The target is the HTH arsR-type domain-containing protein from Fluviicola sp. RIFCSPHIGHO2_12_FULL_43_24, which may be shown here as a single domain.

Target sequence: MGASKIKVFTASQKSFARVAKAIGHPARVAIIQHLSKENSATNTTLIELTNLSKATVHQHLQELVSAGLIAGTFIGNRHYYRLLPSAFERIENLKRVIGI

Starting binder, a nanobody, with both chains numbered sequentially from the first residue shown: QVQLQESGGGLVQAGGSLRLSCTTSGLTPDDYTFSWFRQAPGEEREFVGAISVAWRITDYADSVKGRFTISRDNAKNTFYLQMNSLKTEDTAVYYCAAERINFTNTERRIYYWGQGTQVTVSS

Predicted complex (target, then binder):
Amino acid sequence: MGASKIKVFTASQKSFARVAKAIGHPARVAIIQHLSKENSATNTTLIELTNLSKATVHQHLQELVSAGLIAGTFIGNRHYYRLLPSAFERIENLKRVIGI
Amino acid sequence: QVQLQESGGGLVQAGGSLRLSCTTSGLTPDDYTFSWFRQAPGEEREFVGAISVAWRITDYADSVKGRFTISRDNAKNTFYLQMNSLKTEDTAVYYCAAERINFTNTERRIYYWGQGTQVTVSS
Repeated sequence: MGASKIKVFTASQKSFARVAKAIGHPARVAIIQHLSKENSATNTTLIELTNLSKATVHQHLQELVSAGLIAGTFIGNRHYYRLLPSAFERIENLKRVIGI
Repeated sequence: QVQLQESGGGLVQAGGSLRLSCTTSGLTPDDYTFSWFRQAPGEEREFVGAISVAWRITDYADSVKGRFTISRDNAKNTFYLQMNSLKTEDTAVYYCAAERINFTNTERRIYYWGQGTQVTVSS
């Protein structure tokens, strides 16, 4: 008999929790809303949008990057962020996982 | 392997226009940003402008905004710098560059460089 699997959550429950945690802050909702309407934004624009400190916005952006909802890159001398193509489906899938 | 080559440099009068070209090979264009830099004698290399087709972004140094335009022709593996309303301060060696798009904060920014082309703006 192989090792008993410790009771763990399903892959869909874990994925739901990651996405929900990442979007579970008003500033991160505002960032996502802006990026859903604009092709991209610089970190400076997102700081102005949220009226938060540079350090706080950086932390919010890292939360969204770590969850795989946005990507950031340098283009020239500025740091641009955009929604990943899969972000819309992943957020929409939250309803399916819960059954609503 | 990634290679870049500039062309189109030369002598032009102030107020004139010039178009630089950068031909690229050994890369998939959507994976890169493409940039122009310039260097005057005794100065550090400075950013002029950049384009990412995949991100649909162009960005420019303040000193050239409204006068310079970057464009890309993927069919010809070439990107361009259209320079209008040239000033003597624009005199420099112009370099094209390519940088792979990535989002990791831990990676060094690595450019592939062309050899440079001289632009001289006379008064």

Every structure and every outcome below is computed by a model; none has been tested in the laboratory.

What happens when the binder's Thr33, in the first binding loop (CDR1), becomes valine and its Arg109, in the third (CDR3), becomes threonine? Thr33Val/Arg109Thr is predicted to bind more weakly than the baseline, which for now is the starting design. Only a step predicted to improve on the baseline is carried forward, so this one is dropped. Before, Thr33 rests on the target's Ile75, while Arg109 lies against the target's Phe74 and its side chain hydrogen-bonds to the backbone of Gly76. Afterwards neither new residue can be placed reliably. Threonine is too short to replace arginine's reach, which may matter, but the two changes are not separated.

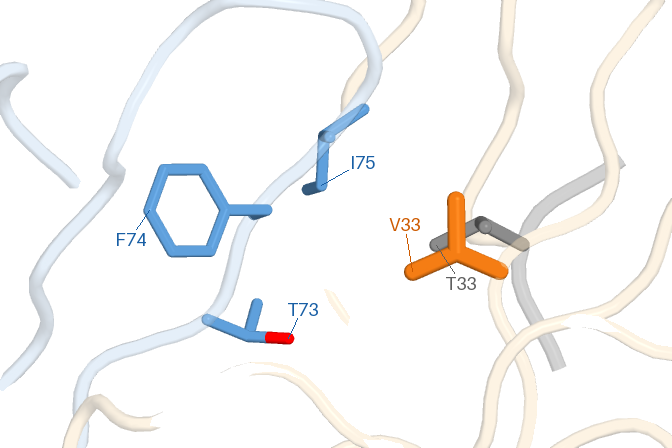
Close-up of Thr33Val, with the old side chain gray, the new one orange and the target's Thr73, Phe74 and Ile75 blue. In every panel, a dashed line is a polar contact in that particular model; the text counts only contacts that most of the models share.

Can an aromatic residue late in CDR3 give way to a positive charge, as in Tyr111Arg? Predicted affinity is lower, and the baseline stands. The binder's Tyr111 only grazes the target's Gly76, and Arg111 only grazes Gly76 and Asn77. These contacts do not explain the loss.

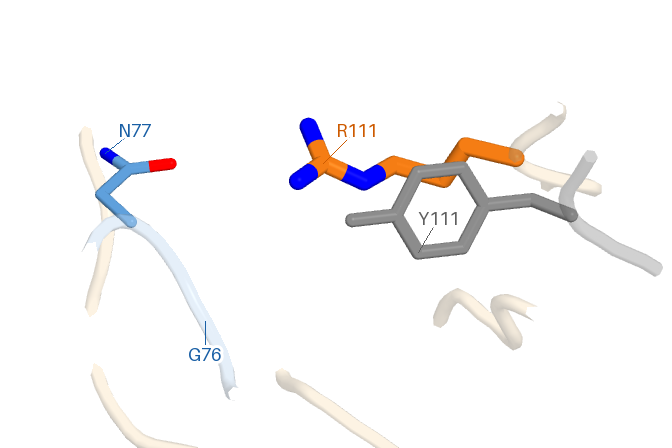
Close-up of Tyr111Arg beside the target's Gly76 and Asn77.

What does a much larger side chain do in the second binding loop (CDR2), in Ile57Trp? The replacement is predicted to be damaging, and it is not kept. In the baseline, the binder's Ile57 nestles against the target's Ile75 and Tyr80. With Trp57 the modelled complex takes up a different arrangement, and the new ring lies on the target's Ala71, Leu84 and Pro85. Tryptophan is probably too bulky for the space isoleucine fills.

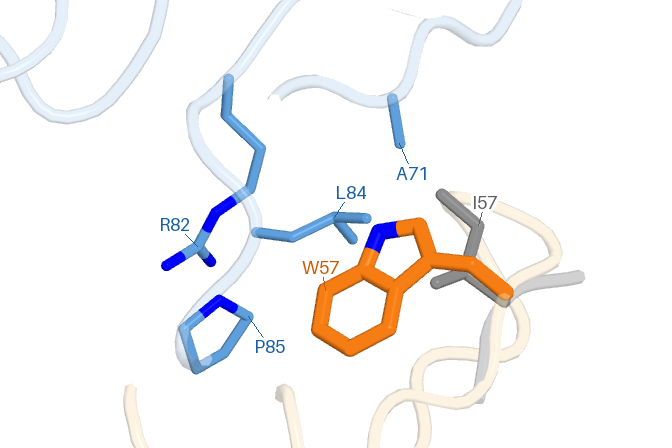
Close-up of Ile57Trp, the old binder laid onto the new pose, with the target's Ala71, Arg82, Leu84 and Pro85.

Suppose Asp59 in CDR2 becomes an uncharged aromatic while Asn102 in CDR3 becomes positive: how does Asp59Tyr/Asn102Arg fare? Predicted binding is reduced, so the baseline is unchanged. The binder's Asp59 forms a salt bridge with the target's Arg78 and a hydrogen bond to Tyr80. Tyr59 instead hydrogen-bonds to the backbone of the target's Ile75, Asn77 and Arg78, and touches more residues. Position 102 keeps its own backbone hydrogen bond to Thr73. The lost charge pairing may outweigh the added contacts, though the pair leaves this open.

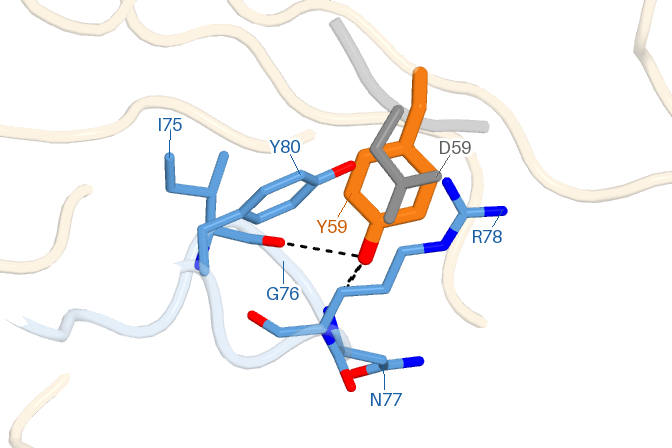
Close-up of Asp59Tyr with the target's Ile75, Gly76, Asn77, Arg78 and Tyr80.

And if the same tyrosine arrives with a charge reversal in CDR3, as Asp59Tyr/Glu99Arg? This too is predicted to bind more weakly, and it is set aside. The binder's Glu99 has only a marginal touch on the target's Phe74, whereas Asp59 holds Arg78 and Tyr80. Neither new side chain gets a dependable position. Two negative charges are gone near a target surface that carries arginines, a plausible reason for the loss, but the shares of the two replacements are unknown.

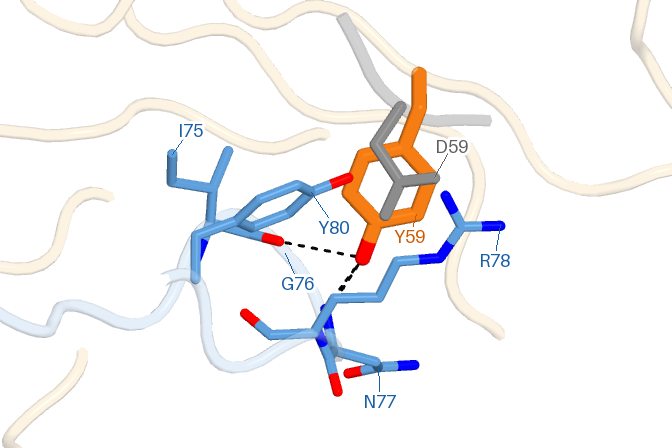
Close-up of Asp59Tyr, from the step that also changes Glu99, with the target's Ile75, Gly76, Asn77, Arg78 and Tyr80.

Does one added hydroxyl group in CDR2 matter, in Ala54Ser? Predicted binding is unchanged, and the baseline stays as it is. The binder's residue 54 meets the target's Arg82 through a backbone hydrogen bond, and serine keeps it. Since the contact does not use the side chain, a small swap is probably easy to absorb.

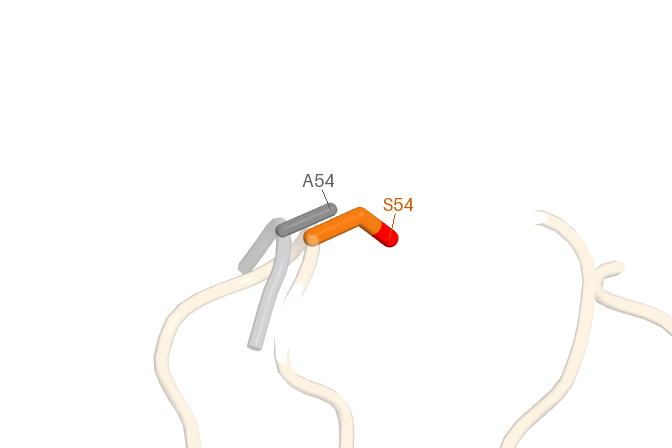
Close-up of Ala54Ser, with no target residue near enough to be drawn.

What if two CDR3 residues change together, an aromatic to a flexible chain and an arginine to a short nonpolar one, in Phe103Met/Arg109Val? The pair is predicted to be harmful and goes no further. The binder's Met103 still covers the target's Ala71, as Phe103 does. Val109, however, holds no steady contact, where Arg109 reaches Phe74 and the backbone of Gly76. Valine cannot make that side-chain hydrogen bond, so position 109 is the likelier culprit, though not a proven one.

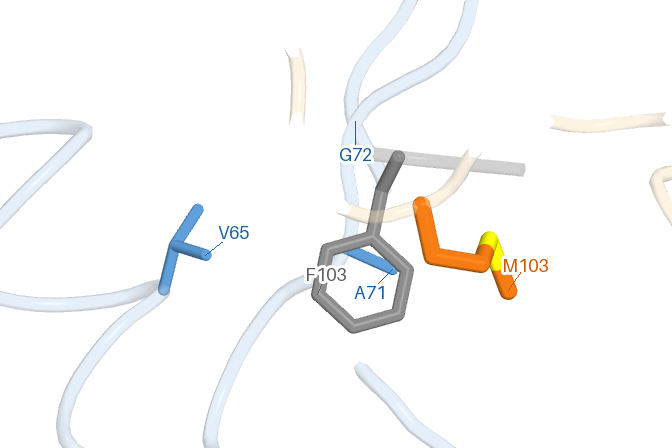
Close-up of Phe103Met with the target's Val65, Ala71 and Gly72.

Would a greasier side chain suit CDR2 at Ser52Val? Predicted affinity is lower, and serine remains. The binder's residue 52 touches the target's Ile75 either way, but the modelled pose shifts around it. Thr33 and Trp55 leave Ile75, and Phe47 leaves Asn77; in exchange, Thr33 hydrogen-bonds to Thr73, while Phe47 and Asp59 move onto Ile75. Valine's extra bulk may be what pushes these neighbors out of place.

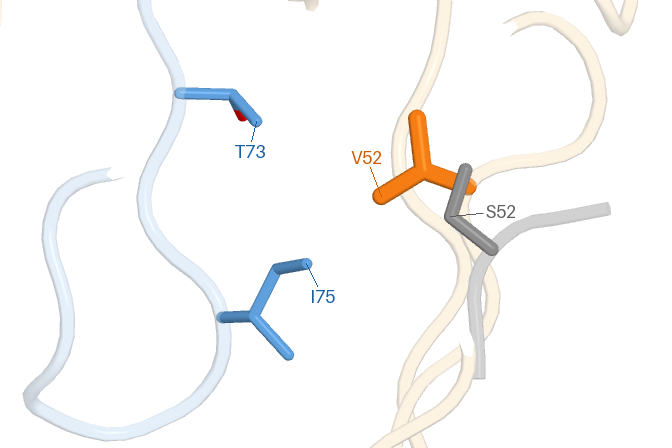
Close-up of Ser52Val with the target's Thr73 and Ile75.

How does the interface take a charge in CDR2 paired with the loss of one in CDR3, in Ile57Arg/Arg109Ile? It is predicted to bind far more weakly, and the baseline holds. Neither new residue has a trustworthy position. The binder loses Ile57's contact with the target's Ile75 and Tyr80, and Arg109's with Phe74 and Gly76. A charged side chain is a poor match for Ile75, which may be part of the trouble, but the step cannot divide the blame.

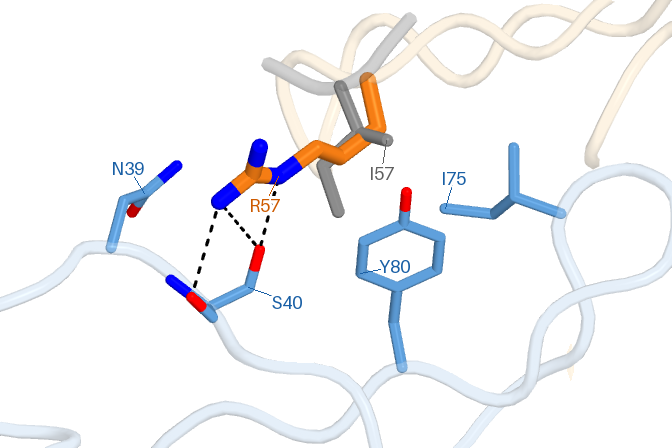
Close-up of Ile57Arg with the target's Asn39, Ser40, Ile75 and Tyr80.

What follows when two CDR2 side chains are trimmed at once, in Ile57Val/Asp59Gly? Predicted binding is reduced, and neither replacement is kept. Both new residues are placed too uncertainly to read their contacts. Glycine has no side chain with which to pair with the target's Arg78 or reach Tyr80, a likely cost, but the effect of Val57 is hidden here.

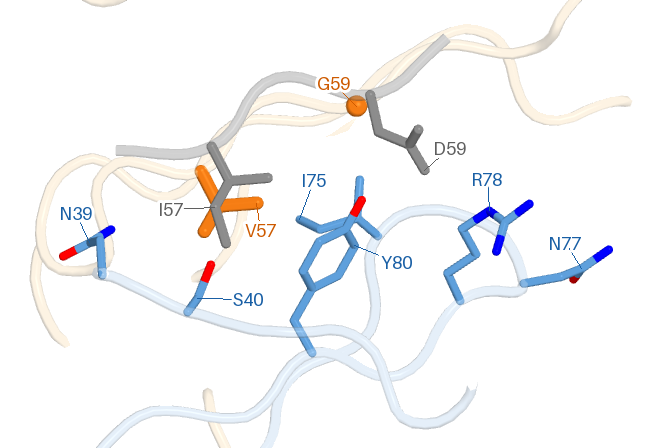
Close-up of Ile57Val/Asp59Gly with the target's Asn39, Ser40, Ile75, Asn77, Arg78 and Tyr80.

Can glutamine, similar in polarity but uncharged, stand in for aspartate while a large ring enters nearby, in Ala54Tyr/Asp59Gln? The combination is predicted to be damaging and is left behind. The binder's Tyr54 retains the backbone hydrogen bond to the target's Arg82. Gln59 still touches Arg78 but loses the salt bridge and the link to Tyr80. The missing negative charge is a reasonable suspect, with Tyr54's bulk not excluded.

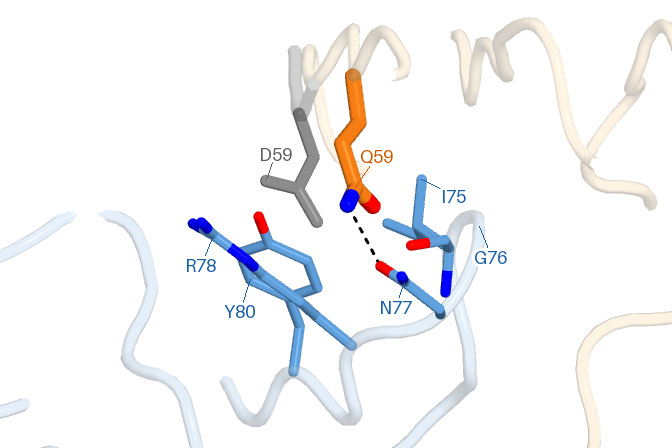
Close-up of Asp59Gln with the target's Ile75, Gly76, Asn77, Arg78 and Tyr80.

What does a small polar exchange do in CDR3, at Asn105Thr? It is predicted to be tolerated, with no gain, so asparagine stays. The binder's Asn105 skims the target's His58, Gln62 and His79; Thr105 does the same and also brushes Tyr81. With such light contacts on both sides, little seems to be at stake.

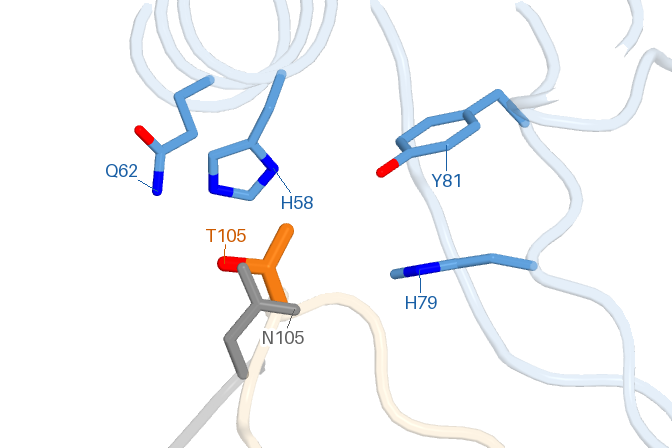
Close-up of Asn105Thr with the target's His58, Gln62, His79 and Tyr81.

What if the tryptophan of CDR2 becomes a small polar residue, in Trp55Thr? The replacement is predicted to be severely harmful, and the baseline keeps its tryptophan. The binder's Trp55 spreads over the target's Ala71, Gly72, Thr73, Ile75, Tyr80, Tyr81 and Arg82, and its backbone hydrogen-bonds to Asn39. Thr55 finds no reliable place. Threonine is far too small to cover that surface, the probable reason for so large a drop.

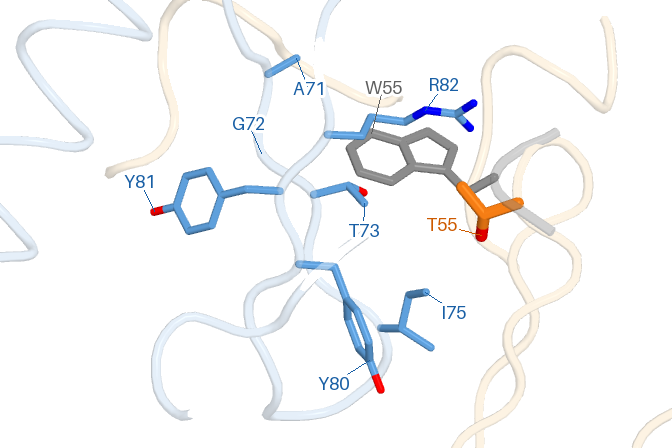
Close-up of Trp55Thr with the target's Ala71, Gly72, Thr73, Ile75, Tyr80, Tyr81 and Arg82.

Does a large aromatic do more than a small polar residue at the same CDR3 site, in Asn105Tyr? Predicted affinity is about the same, and the replacement is not adopted. The binder's Tyr105 now lies against the target's His79, where Asn105 only skims its surroundings. The extra contact appears to buy nothing measurable in the prediction.

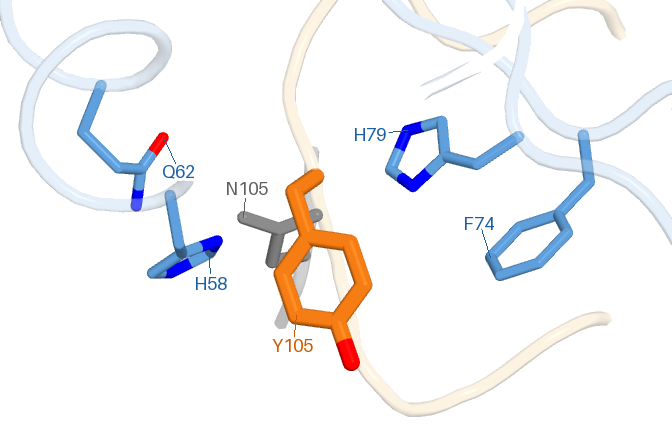
Close-up of Asn105Tyr with the target's His58, Gln62, Phe74 and His79.

How do two modest CDR2 changes behave together, in Ala54Ser/Ile57Val? The pair is predicted to bind more tightly, and both replacements enter the baseline. The binder's Ser54 keeps the backbone hydrogen bond to the target's Arg82, Val57 still sits on Ile75 and Tyr80, and Arg56 now rests on Asn39. Ala54Ser alone makes no difference earlier, so the gain probably needs valine, whose slightly smaller side chain may fit better. Ile57Val is never tried alone, however.

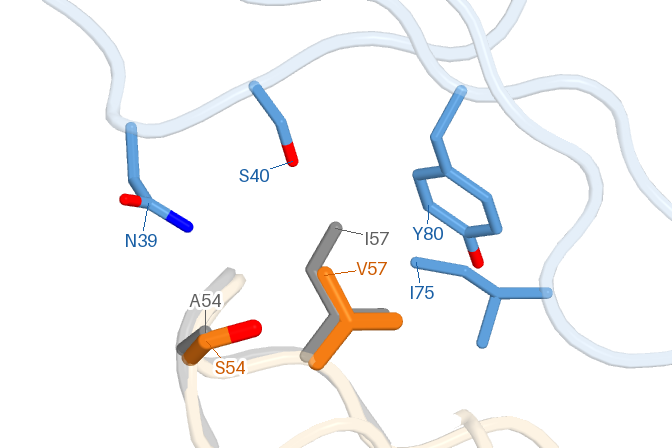
Close-up of Ala54Ser/Ile57Val with the target's Asn39, Ser40, Ile75 and Tyr80.

On this new baseline, what does a negative charge do in place of an aromatic ring in CDR3, at Phe103Glu? Predicted binding is improved, and Glu103 is carried forward. It keeps the contact with the target's Ala71 and adds a salt bridge with Arg82, while the binder's Asn105 gains a hydrogen bond to Gln62. Pairing opposite charges is the likely source of the benefit.

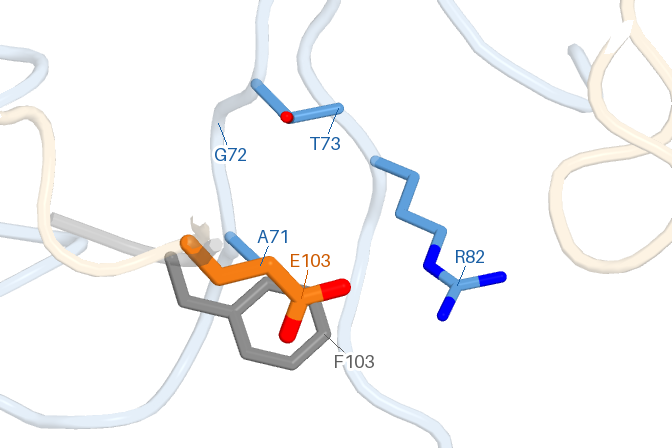
Close-up of Phe103Glu with the target's Ala71, Gly72, Thr73 and Arg82.

And what if a CDR2 charge is reversed while a CDR3 side chain turns aromatic, in Arg56Glu/Ile101Phe? Predicted affinity is lower, and the baseline remains. The binder's Arg56 hydrogen-bonds to the target's Asn39, but Glu56 merely brushes it. Phe101 stays on Thr73, yet Asn102's backbone hydrogen bond to Thr73 and Glu103's salt bridge with Arg82 both vanish. The larger ring may disturb its neighbors, but either replacement could be responsible.

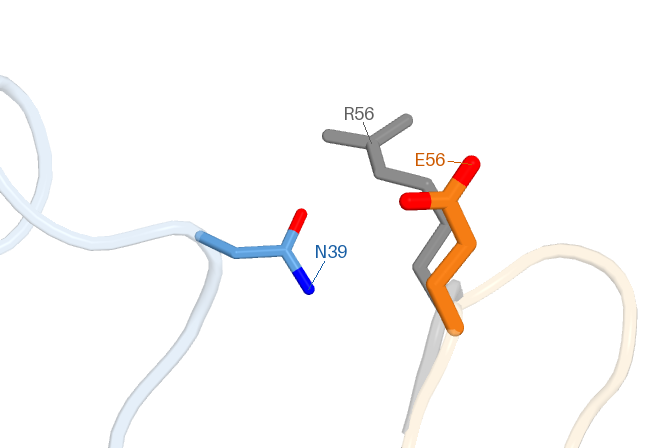
Close-up of Arg56Glu with the target's Asn39.

The best design is therefore the start plus Ala54Ser, Ile57Val and Phe103Glu. It is predicted to bind much more tightly than the starting design, with moderate confidence in the modelled interface.

Final binder sequence: QVQLQESGGGLVQAGGSLRLSCTTSGLTPDDYTFSWFRQAPGEEREFVGAISVSWRVTDYADSVKGRFTISRDNAKNTFYLQMNSLKTEDTAVYYCAAERINETNTERRIYYWGQGTQVTVSS

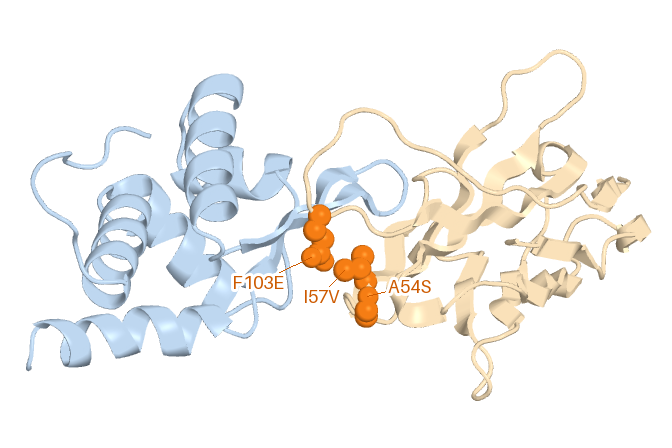
The whole final complex, target pale blue and binder pale orange, with the side chains that differ from the start as orange spheres.

So what does this target want from a binder? The predictions favor a broad aromatic at position 55, where tryptophan covers much of the site and threonine fails badly. Position 57 seems to want a compact nonpolar side chain against the target's Ile75 and Tyr80: valine features in a winning pair, tryptophan displaces the binder, and arginine appears only in a step that fares very poorly.

The target's arginines reward negative charge. Glu103 pairs with Arg82, and Asp59 pairs with Arg78. Tyrosine, glycine and glutamine at 59 all come in losing steps, though always with a partner change. Arg109 also looks worth keeping for its reach to Phe74 and Gly76, since threonine, valine and isoleucine all lose there, again in company. Arg56 likewise seems useful beside Asn39, on the evidence of one paired step.

Small is safest at 52, where valine shifts the pose. Serine suits 54, where the backbone makes the contact; tyrosine there is tried only alongside a change at 59. Position 105 is forgiving and offers little by itself. What to avoid, then, is bulk in the tight parts of CDR2, loss of the negative charges facing arginines, and trust in contact counts alone: Tyr59 touches more of the target and its step is still predicted to bind more weakly.